The target was a bacterial polymerase nucleotidyl transferase domain-containing protein.

Target sequence: MDVKNKNKKWKSHKSYLEQLEHIGIHVQQAFLFGSYASGKNDEWSDIDLAIVSKDFIGNRFEDRNKIRKITLQVNSDISPMPYRPEDFNDSDYFVKGILKTGIRIV

Starting binder: SVMEFIIGQLKDLVEDLKYIAKTEKDYEILKMAQNILRQVKNGEPNTDQIAKLAQKLYKSADEIKENDKKLVVLELIKRLKRLLRRNQ

Structure prediction before any mutation:
């Protein structure tokens, strides 16, 4: 499946990343992964997004919860996964998959 | 993989529920979510049980006063609906 044909949903959601900046989360890297990256997405698929920022504190609940309201308000189709830069490397098996097959958008 | 992502997201939500759970109702929700996680890990999701939890949470979401808990519950509903769509 051609990712370009499904990216209009993502283009309309650039404001999500701008809203993160507005609340003090500077996005250093962002990777699209999952079905949107592989082109197997449909109208019901979530937009799976790894977000790398030094402004995340490294507590999984707190980081996820910090951005949860914006995600639900701005684009509830986004499934964000926050990472600190030092945690976003190929020593993490899941991150290794993102680095190999994901699409970097920031 | 897609399945590893789904398992990871459910694991994250189970940990979120553990972090915030205080009442008996919270622990009931946690137990149901843990059971669904186990089913998905085993490749045997029970769509009836997933639908029942989603409906239970949907009915109670407006009554939740605690903002952090409400946000977790709303995300869990979203994830359960995604699971239902993928298994149909």
């Amino acid at each position: 499946m051609d990712v370009k044909n499904k990216n209009k949903k993502w283009k309309s959601h650039k404001s999500y990343l701008e809203q993160l900046e507005h609340i003090g989360i500077h996005v250093q890297q962002a990777f699209l992964f999952g079905s949107y990256a592989s082109g197997k997405n449909d109208e019901w698929s979530d937009i799976d997004l790894a977000i790398v920022s030094k402004d995340f504190i490294g507590n999984r609940f707190e980081d996820r919860n910090k951005i949860r309201k914006i995600t639900l308000q701005v684009n509830s189709d986004i499934s964000p996964m926050p990472y600190r830069p030092e945690d976003f490397n190929d020593s993490d098996y899941f991150v290794k998959g993102i680095l190999k097959t994901g699409i970097r958008i920031v | 993989s897609v399945m590893e992502f789904i398992i990871g997201q459910l694991k994250d939500l189970v940990e979120d529920l553990k972090y915030i759970a205080k009442t008996e109702k919270d622990y009931e929700i946690l137990k149901m979510a843990q059971n669904i996680l186990r089913q998905v890990k085993n490749g045997e999701p029970n769509t009836d049980q997933i639908a029942k939890l989603a409906q239970k949470l949907y009915k109670s979401a407006d009554e939740i006063k605690e903002n952090d808990k409400k946000l977790v519950v709303l995300e869990l509903i979203k994830r359960l609906k995604r699971l239902l769509r993928r298994n149909q």

All structures and binding effects were computed rather than measured.

Relative to the starting binder, changing aspartate 16 to valine was predicted to strongly disfavor complex formation. Asp16 had rested against target Phe61 and formed salt bridges with Arg64 and Arg68. Valine cannot pair with arginines, which may explain why the mutant had no reliable placement.

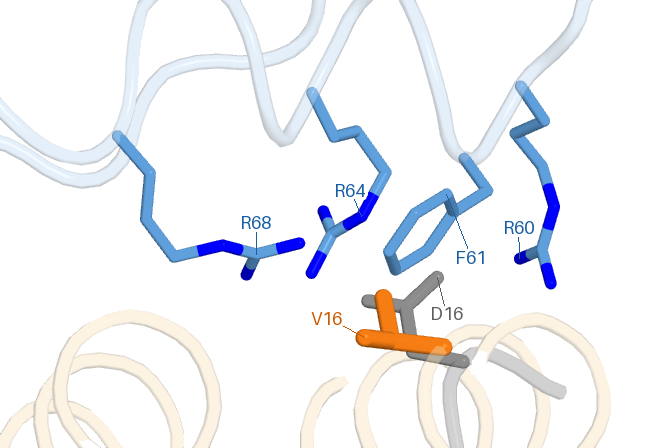
Aspartate 16 (gray) to valine (orange), overlaid on the earlier pose, with target Phe61, Arg64 and Arg68 (blue). Throughout, dashed lines are the polar contacts of just the one model drawn; the description keeps to bonds found in a majority of the models.

The mutant combining phenylalanine 5 to histidine with aspartate 16 to valine was predicted to bind far more weakly. Phe5 had only grazed target Asp48, and the new arrangement was uncertain. Valine alone had already been very costly, so histidine's effect remained unknown.

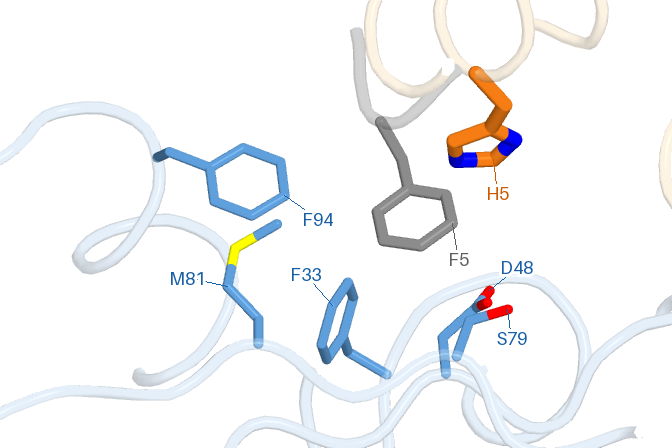
Phenylalanine 5 to histidine, overlaid on the earlier pose, near target Phe33, Asp48 and Phe94.

With glutamine 9 to leucine, the binder was expected to bind much less avidly. Gln9 had merely brushed target Ser79, and the mutant could not be placed convincingly. So faint a contact did not explain the loss.

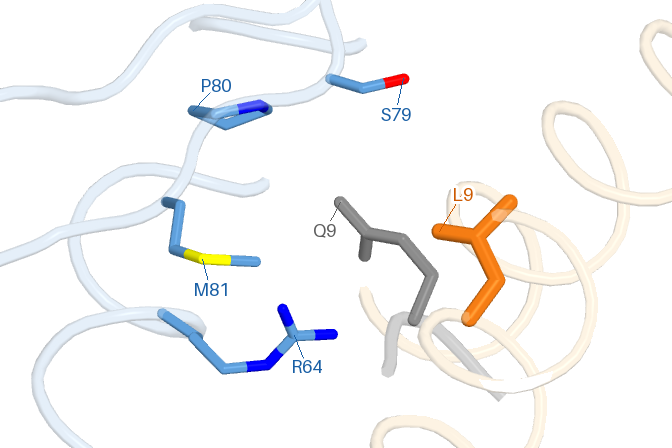
Glutamine 9 to leucine, overlaid on the earlier pose, near target Ser79, Pro80 and Met81.

Changed by glutamate 4 to phenylalanine and leucine 13 to valine, the binder was predicted to bind far more strongly, and it became the current lead. Glu4 had lacked a steady partner, whereas Phe4 lay against target Phe94. Position 13 traded a glancing contact with target Arg68 for one with Arg64. Binder Val2 and Phe5 also reached target Ser35 and Gly97, respectively, and binder Gln9 hydrogen-bonded to target Asp48. Burying two aromatic surfaces together plausibly helped, although neither change was tested alone.

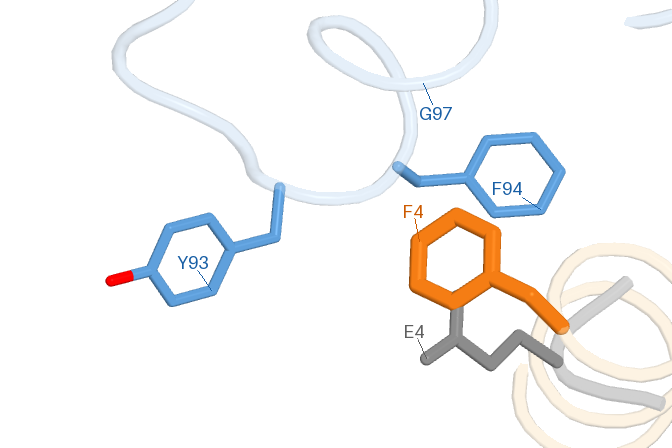
Glutamate 4 to phenylalanine, with target Tyr93, Phe94 and Gly97.

Carrying glutamine 9 to phenylalanine and arginine 79 to lysine, the modelled complex appeared more stable than the current lead, and both changes were kept. Position 9 gave up its hydrogen bond to target Asp48 and its contact with Phe94, instead fitting a ring against Phe33, Asp48, Ser79 and Met81. Binder Lys79 preserved the arginine's hydrogen bond to target Ser79. Broader packing may have contributed, but the gain belonged to the pair.

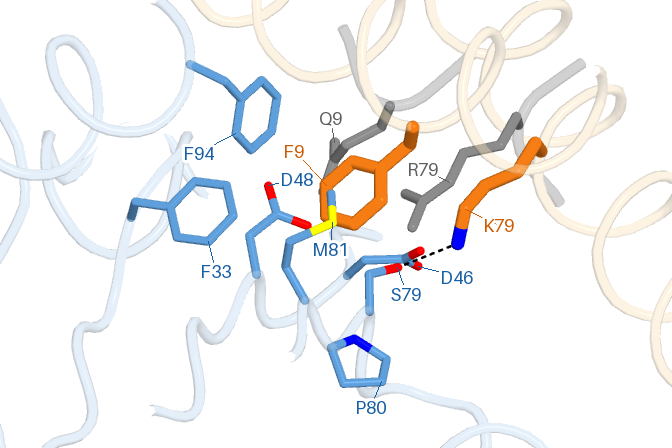
Glutamine 9 to phenylalanine and arginine 79 to lysine, with target Phe33, Asp48, Ser79 and Met81.

Within the binder, phenylalanine 9 to serine and lysine 81 to arginine decreased predicted affinity. The small serine hydrogen-bonded to target Asp46 in place of the ring's contacts, while binder position 81 had no lasting partner either way. The binder shifted, and its Phe4 and Phe5 both left target Phe94, suggesting a weakened aromatic cluster.

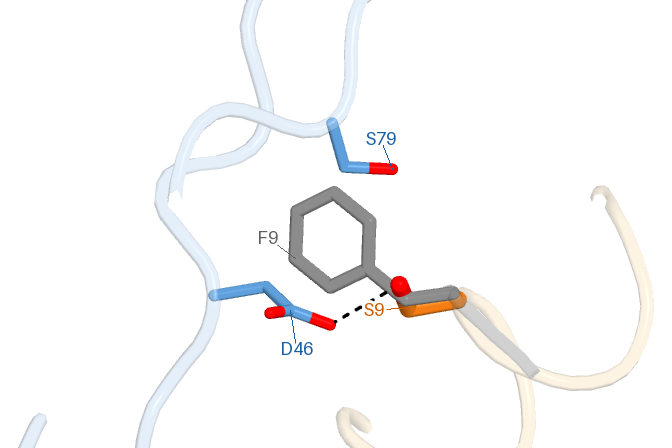
Phenylalanine 9 to serine, with the old binder overlaid on the new pose, near target Asp46 and Ser79.

Relative to the current lead, phenylalanine 9 to histidine with aspartate 16 to glutamine was predicted to disfavor complex formation. His9 hydrogen-bonded to target Asp48 and retained most of the packing, though not against Phe33. Neutral Gln16 offered a hydrogen bond to target Arg68 where aspartate had made salt bridges with Arg60, Arg64 and Arg68. Lost charge pairing was one likely cost.

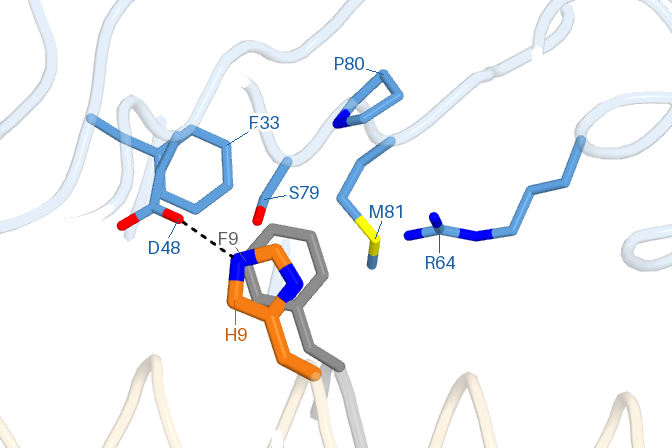
Phenylalanine 9 to histidine, with target Phe33, Asp48, Ser79 and Met81.

All told, the mutant with phenylalanine 4 to aspartate and phenylalanine 9 to leucine was computed to bind far more weakly. Position 4 lost its hold on target Phe94, while Leu9 touched target Phe33 and Phe94 but no longer packed against Asp48, Ser79 or Met81. A carboxylate suits an aromatic surface poorly, and leucine covers less than phenylalanine, so either could have hurt.

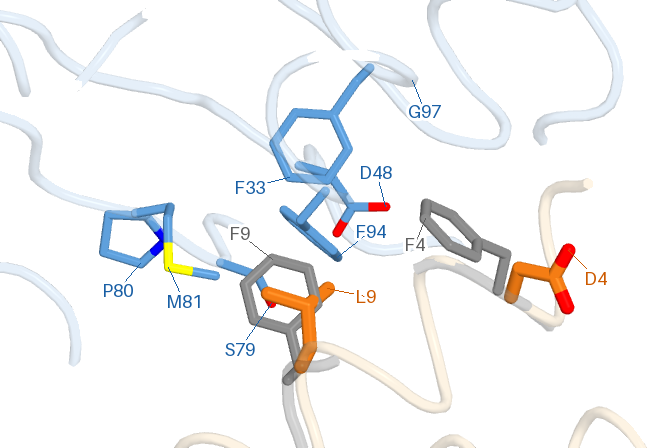
Phenylalanine 4 to aspartate and phenylalanine 9 to leucine, with target Phe33, Met81 and Phe94.

With aspartate 12 to glutamine, the binder was expected to bind much less avidly. Asp12 had formed salt bridges with target Arg60 and Arg64 and leaned on Met81. No dependable arrangement emerged for the mutant, perhaps because a neutral amide could not replace that attraction.

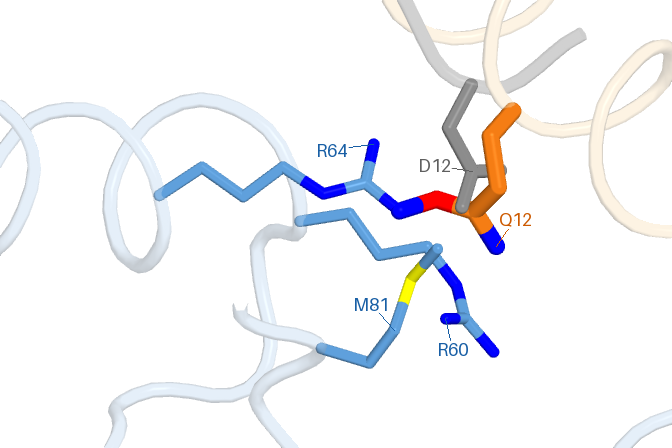
Aspartate 12 to glutamine, with target Arg60, Arg64 and Met81.

Given aspartate 12 to arginine and leucine 71 to phenylalanine, the binder was predicted to bind about as strongly, and the current lead stayed. Arg12 brought a like charge near target Arg64, but also reached Phe94 and formed a salt bridge with Asp92. Position 71 kept target Lys69 and exchanged Arg68 for Leu72. These new contacts may have offset the lost aspartate, so an acid at binder position 12 did not appear indispensable.

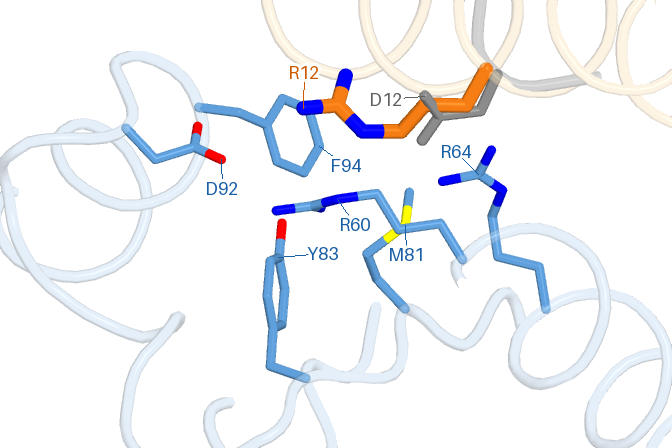
Aspartate 12 to arginine, with target Arg64, Met81, Asp92 and Phe94.

Carrying glutamate 75 to aspartate, the modelled complex appeared more stable, and this mutant became the current lead. Glu75, on the binder's fourth helix, had paired with target Arg64 and Arg68, whereas Asp75 held only Arg68. Binder Asp16 gained packing against that arginine, and binder Asp68 and Leu71 made new contacts with target Asn65, although salt bridges to target Arg60 disappeared. The shorter acid may have allowed a snugger fit that outweighed the lost pairings.

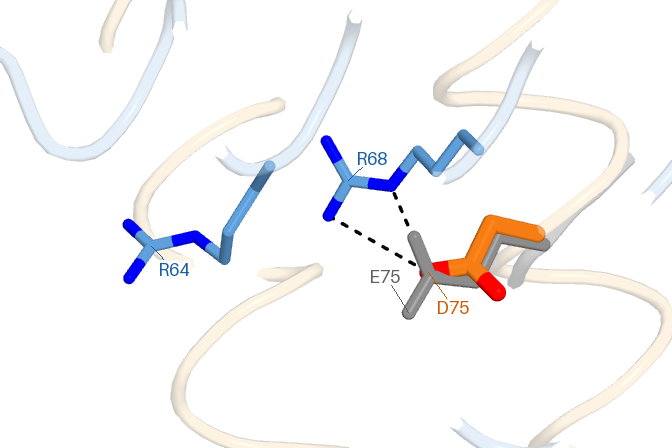
Glutamate 75 to aspartate, with target Arg64 and Arg68.

Together, aspartate 68 to proline and aspartate 75 to glutamate sharply decreased the binder's predicted affinity. Asp68 had touched target Phe61 and hydrogen-bonded through its backbone to Asn65, which proline only skimmed. Glu75 regained target Arg64. Undoing the previous change presumably explained part of the drop, and the rigid proline probably added to it.

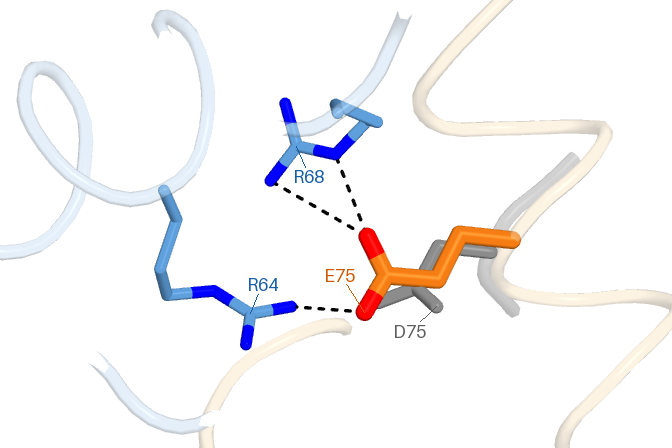
Aspartate 75 to glutamate, with target Arg64 and Arg68.

Compared with the current lead, aspartate 12 to threonine was predicted to strongly disfavor complex formation. Thr12 still touched target Arg64 but lost the salt bridge and the Met81 contact, and binder Phe4 slipped from target Phe94 to Tyr93. Like glutamine, threonine apparently removed a charge pair without supplying another.

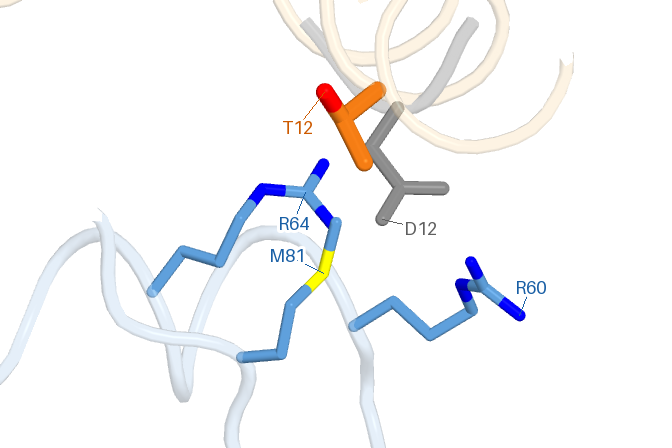
Aspartate 12 to threonine, with target Arg60, Arg64 and Met81.

Overall, the mutant with phenylalanine 9 to tyrosine and aspartate 16 to glutamate was computed to bind far more weakly. Tyr9 lost the phenylalanine's packing and only grazed target Arg64 and Phe94. Glu16 kept both salt bridges, yet binder Asp68 and Leu71 lost contacts with target Asn65. The added hydroxyl, the longer acid or both may have spoiled the fit despite the conserved charge.

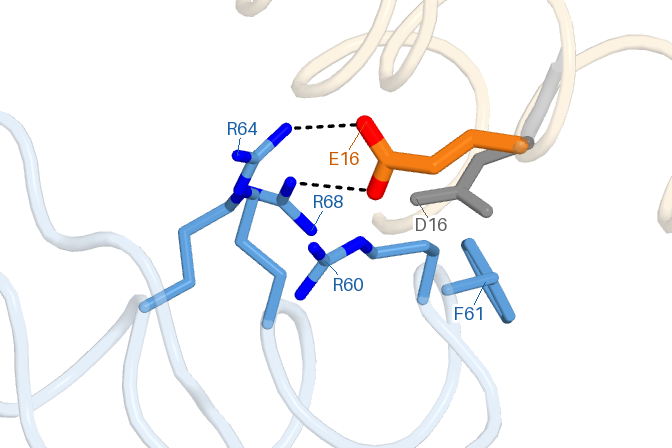
Aspartate 16 to glutamate, with target Arg60, Phe61, Arg64 and Arg68.

With phenylalanine 4 to asparagine and lysine 78 to threonine, the binder was expected to bind less avidly. Asn4 scarcely reached target Phe94. Lys78 had hydrogen-bonded to the backbone of target Ser76 and Ile78, whereas the short threonine just brushed Asp46. Binder Arg85 also lost its bond to target Trp44. Both changes removed plausible anchors, so neither could be singled out.

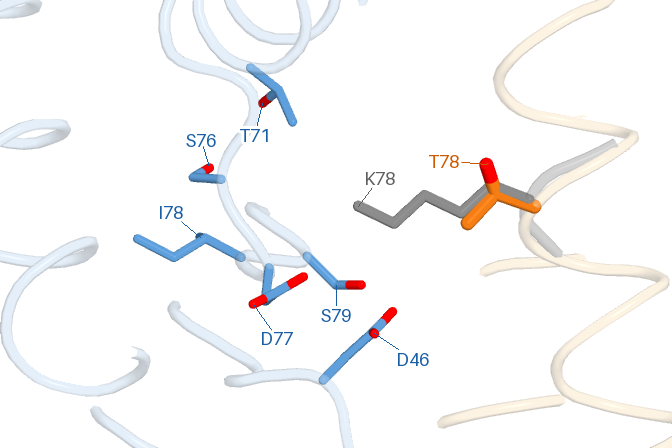
Lysine 78 to threonine, with target Asp46, Ser76 and Ile78.

After phenylalanine 9 to glutamine and aspartate 68 to glutamate, the binder was predicted to bind about as strongly, and neither change was kept. Gln9 packed less widely, against target Met81, but recovered the hydrogen bond to Asp48. Glu68 retained target Phe61 and Asn65 while approaching the similarly charged Glu62. Hydrogen bonding may therefore have substituted for the ring's packing in this setting.

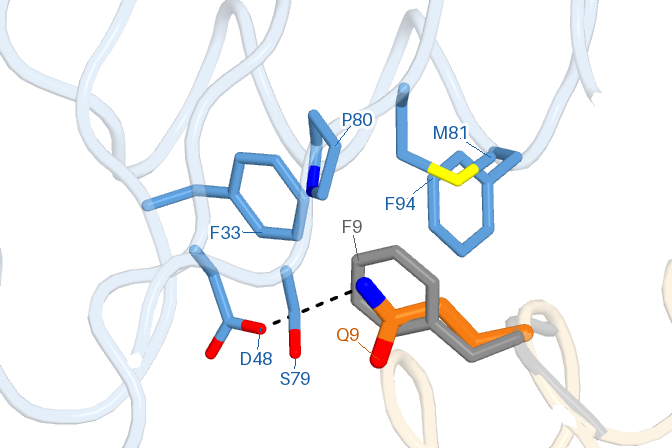
Phenylalanine 9 to glutamine, with target Phe33, Asp48, Ser79 and Met81.

The best design, predicted to bind far more strongly than the start, carried glutamate 4 to phenylalanine, glutamine 9 to phenylalanine, leucine 13 to valine, glutamate 75 to aspartate and arginine 79 to lysine.

Final binder: SVMFFIIGFLKDVVEDLKYIAKTEKDYEILKMAQNILRQVKNGEPNTDQIAKLAQKLYKSADEIKENDKKLVVLDLIKKLKRLLRRNQ

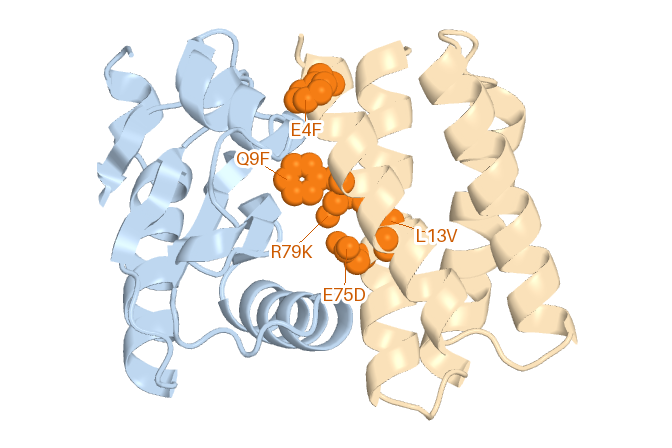
The final complex, with the target pale blue, the binder pale orange and the changed side chains as orange spheres.

The predictions favored a first helix with aromatic rings at binder positions 4, 5 and 9, covering the target surface around Phe33, Met81 and Phe94. Glutamine was a credible alternative at position 9, whereas every mutant with leucine, serine, histidine or tyrosine there fared worse, usually alongside another change. Short acids were favored at binder positions 12, 16 and 75, facing target Arg64 and Arg68.

Around these, binder Tyr19, Ile20, Asp68 and Val72 enclosed target Phe61, while the long, basic Lys78, Arg82 and Arg85 reached the target's backbone and its Asp46 and Asp48. Most of these supporting positions were not varied. The predictions argued against neutral replacements at binder positions 12 and 16 and, less directly, against small polar residues at 4, proline at 68 and a short side chain at 78. Keeping a charge did not guarantee the same predicted binding, because side-chain length also seemed to matter.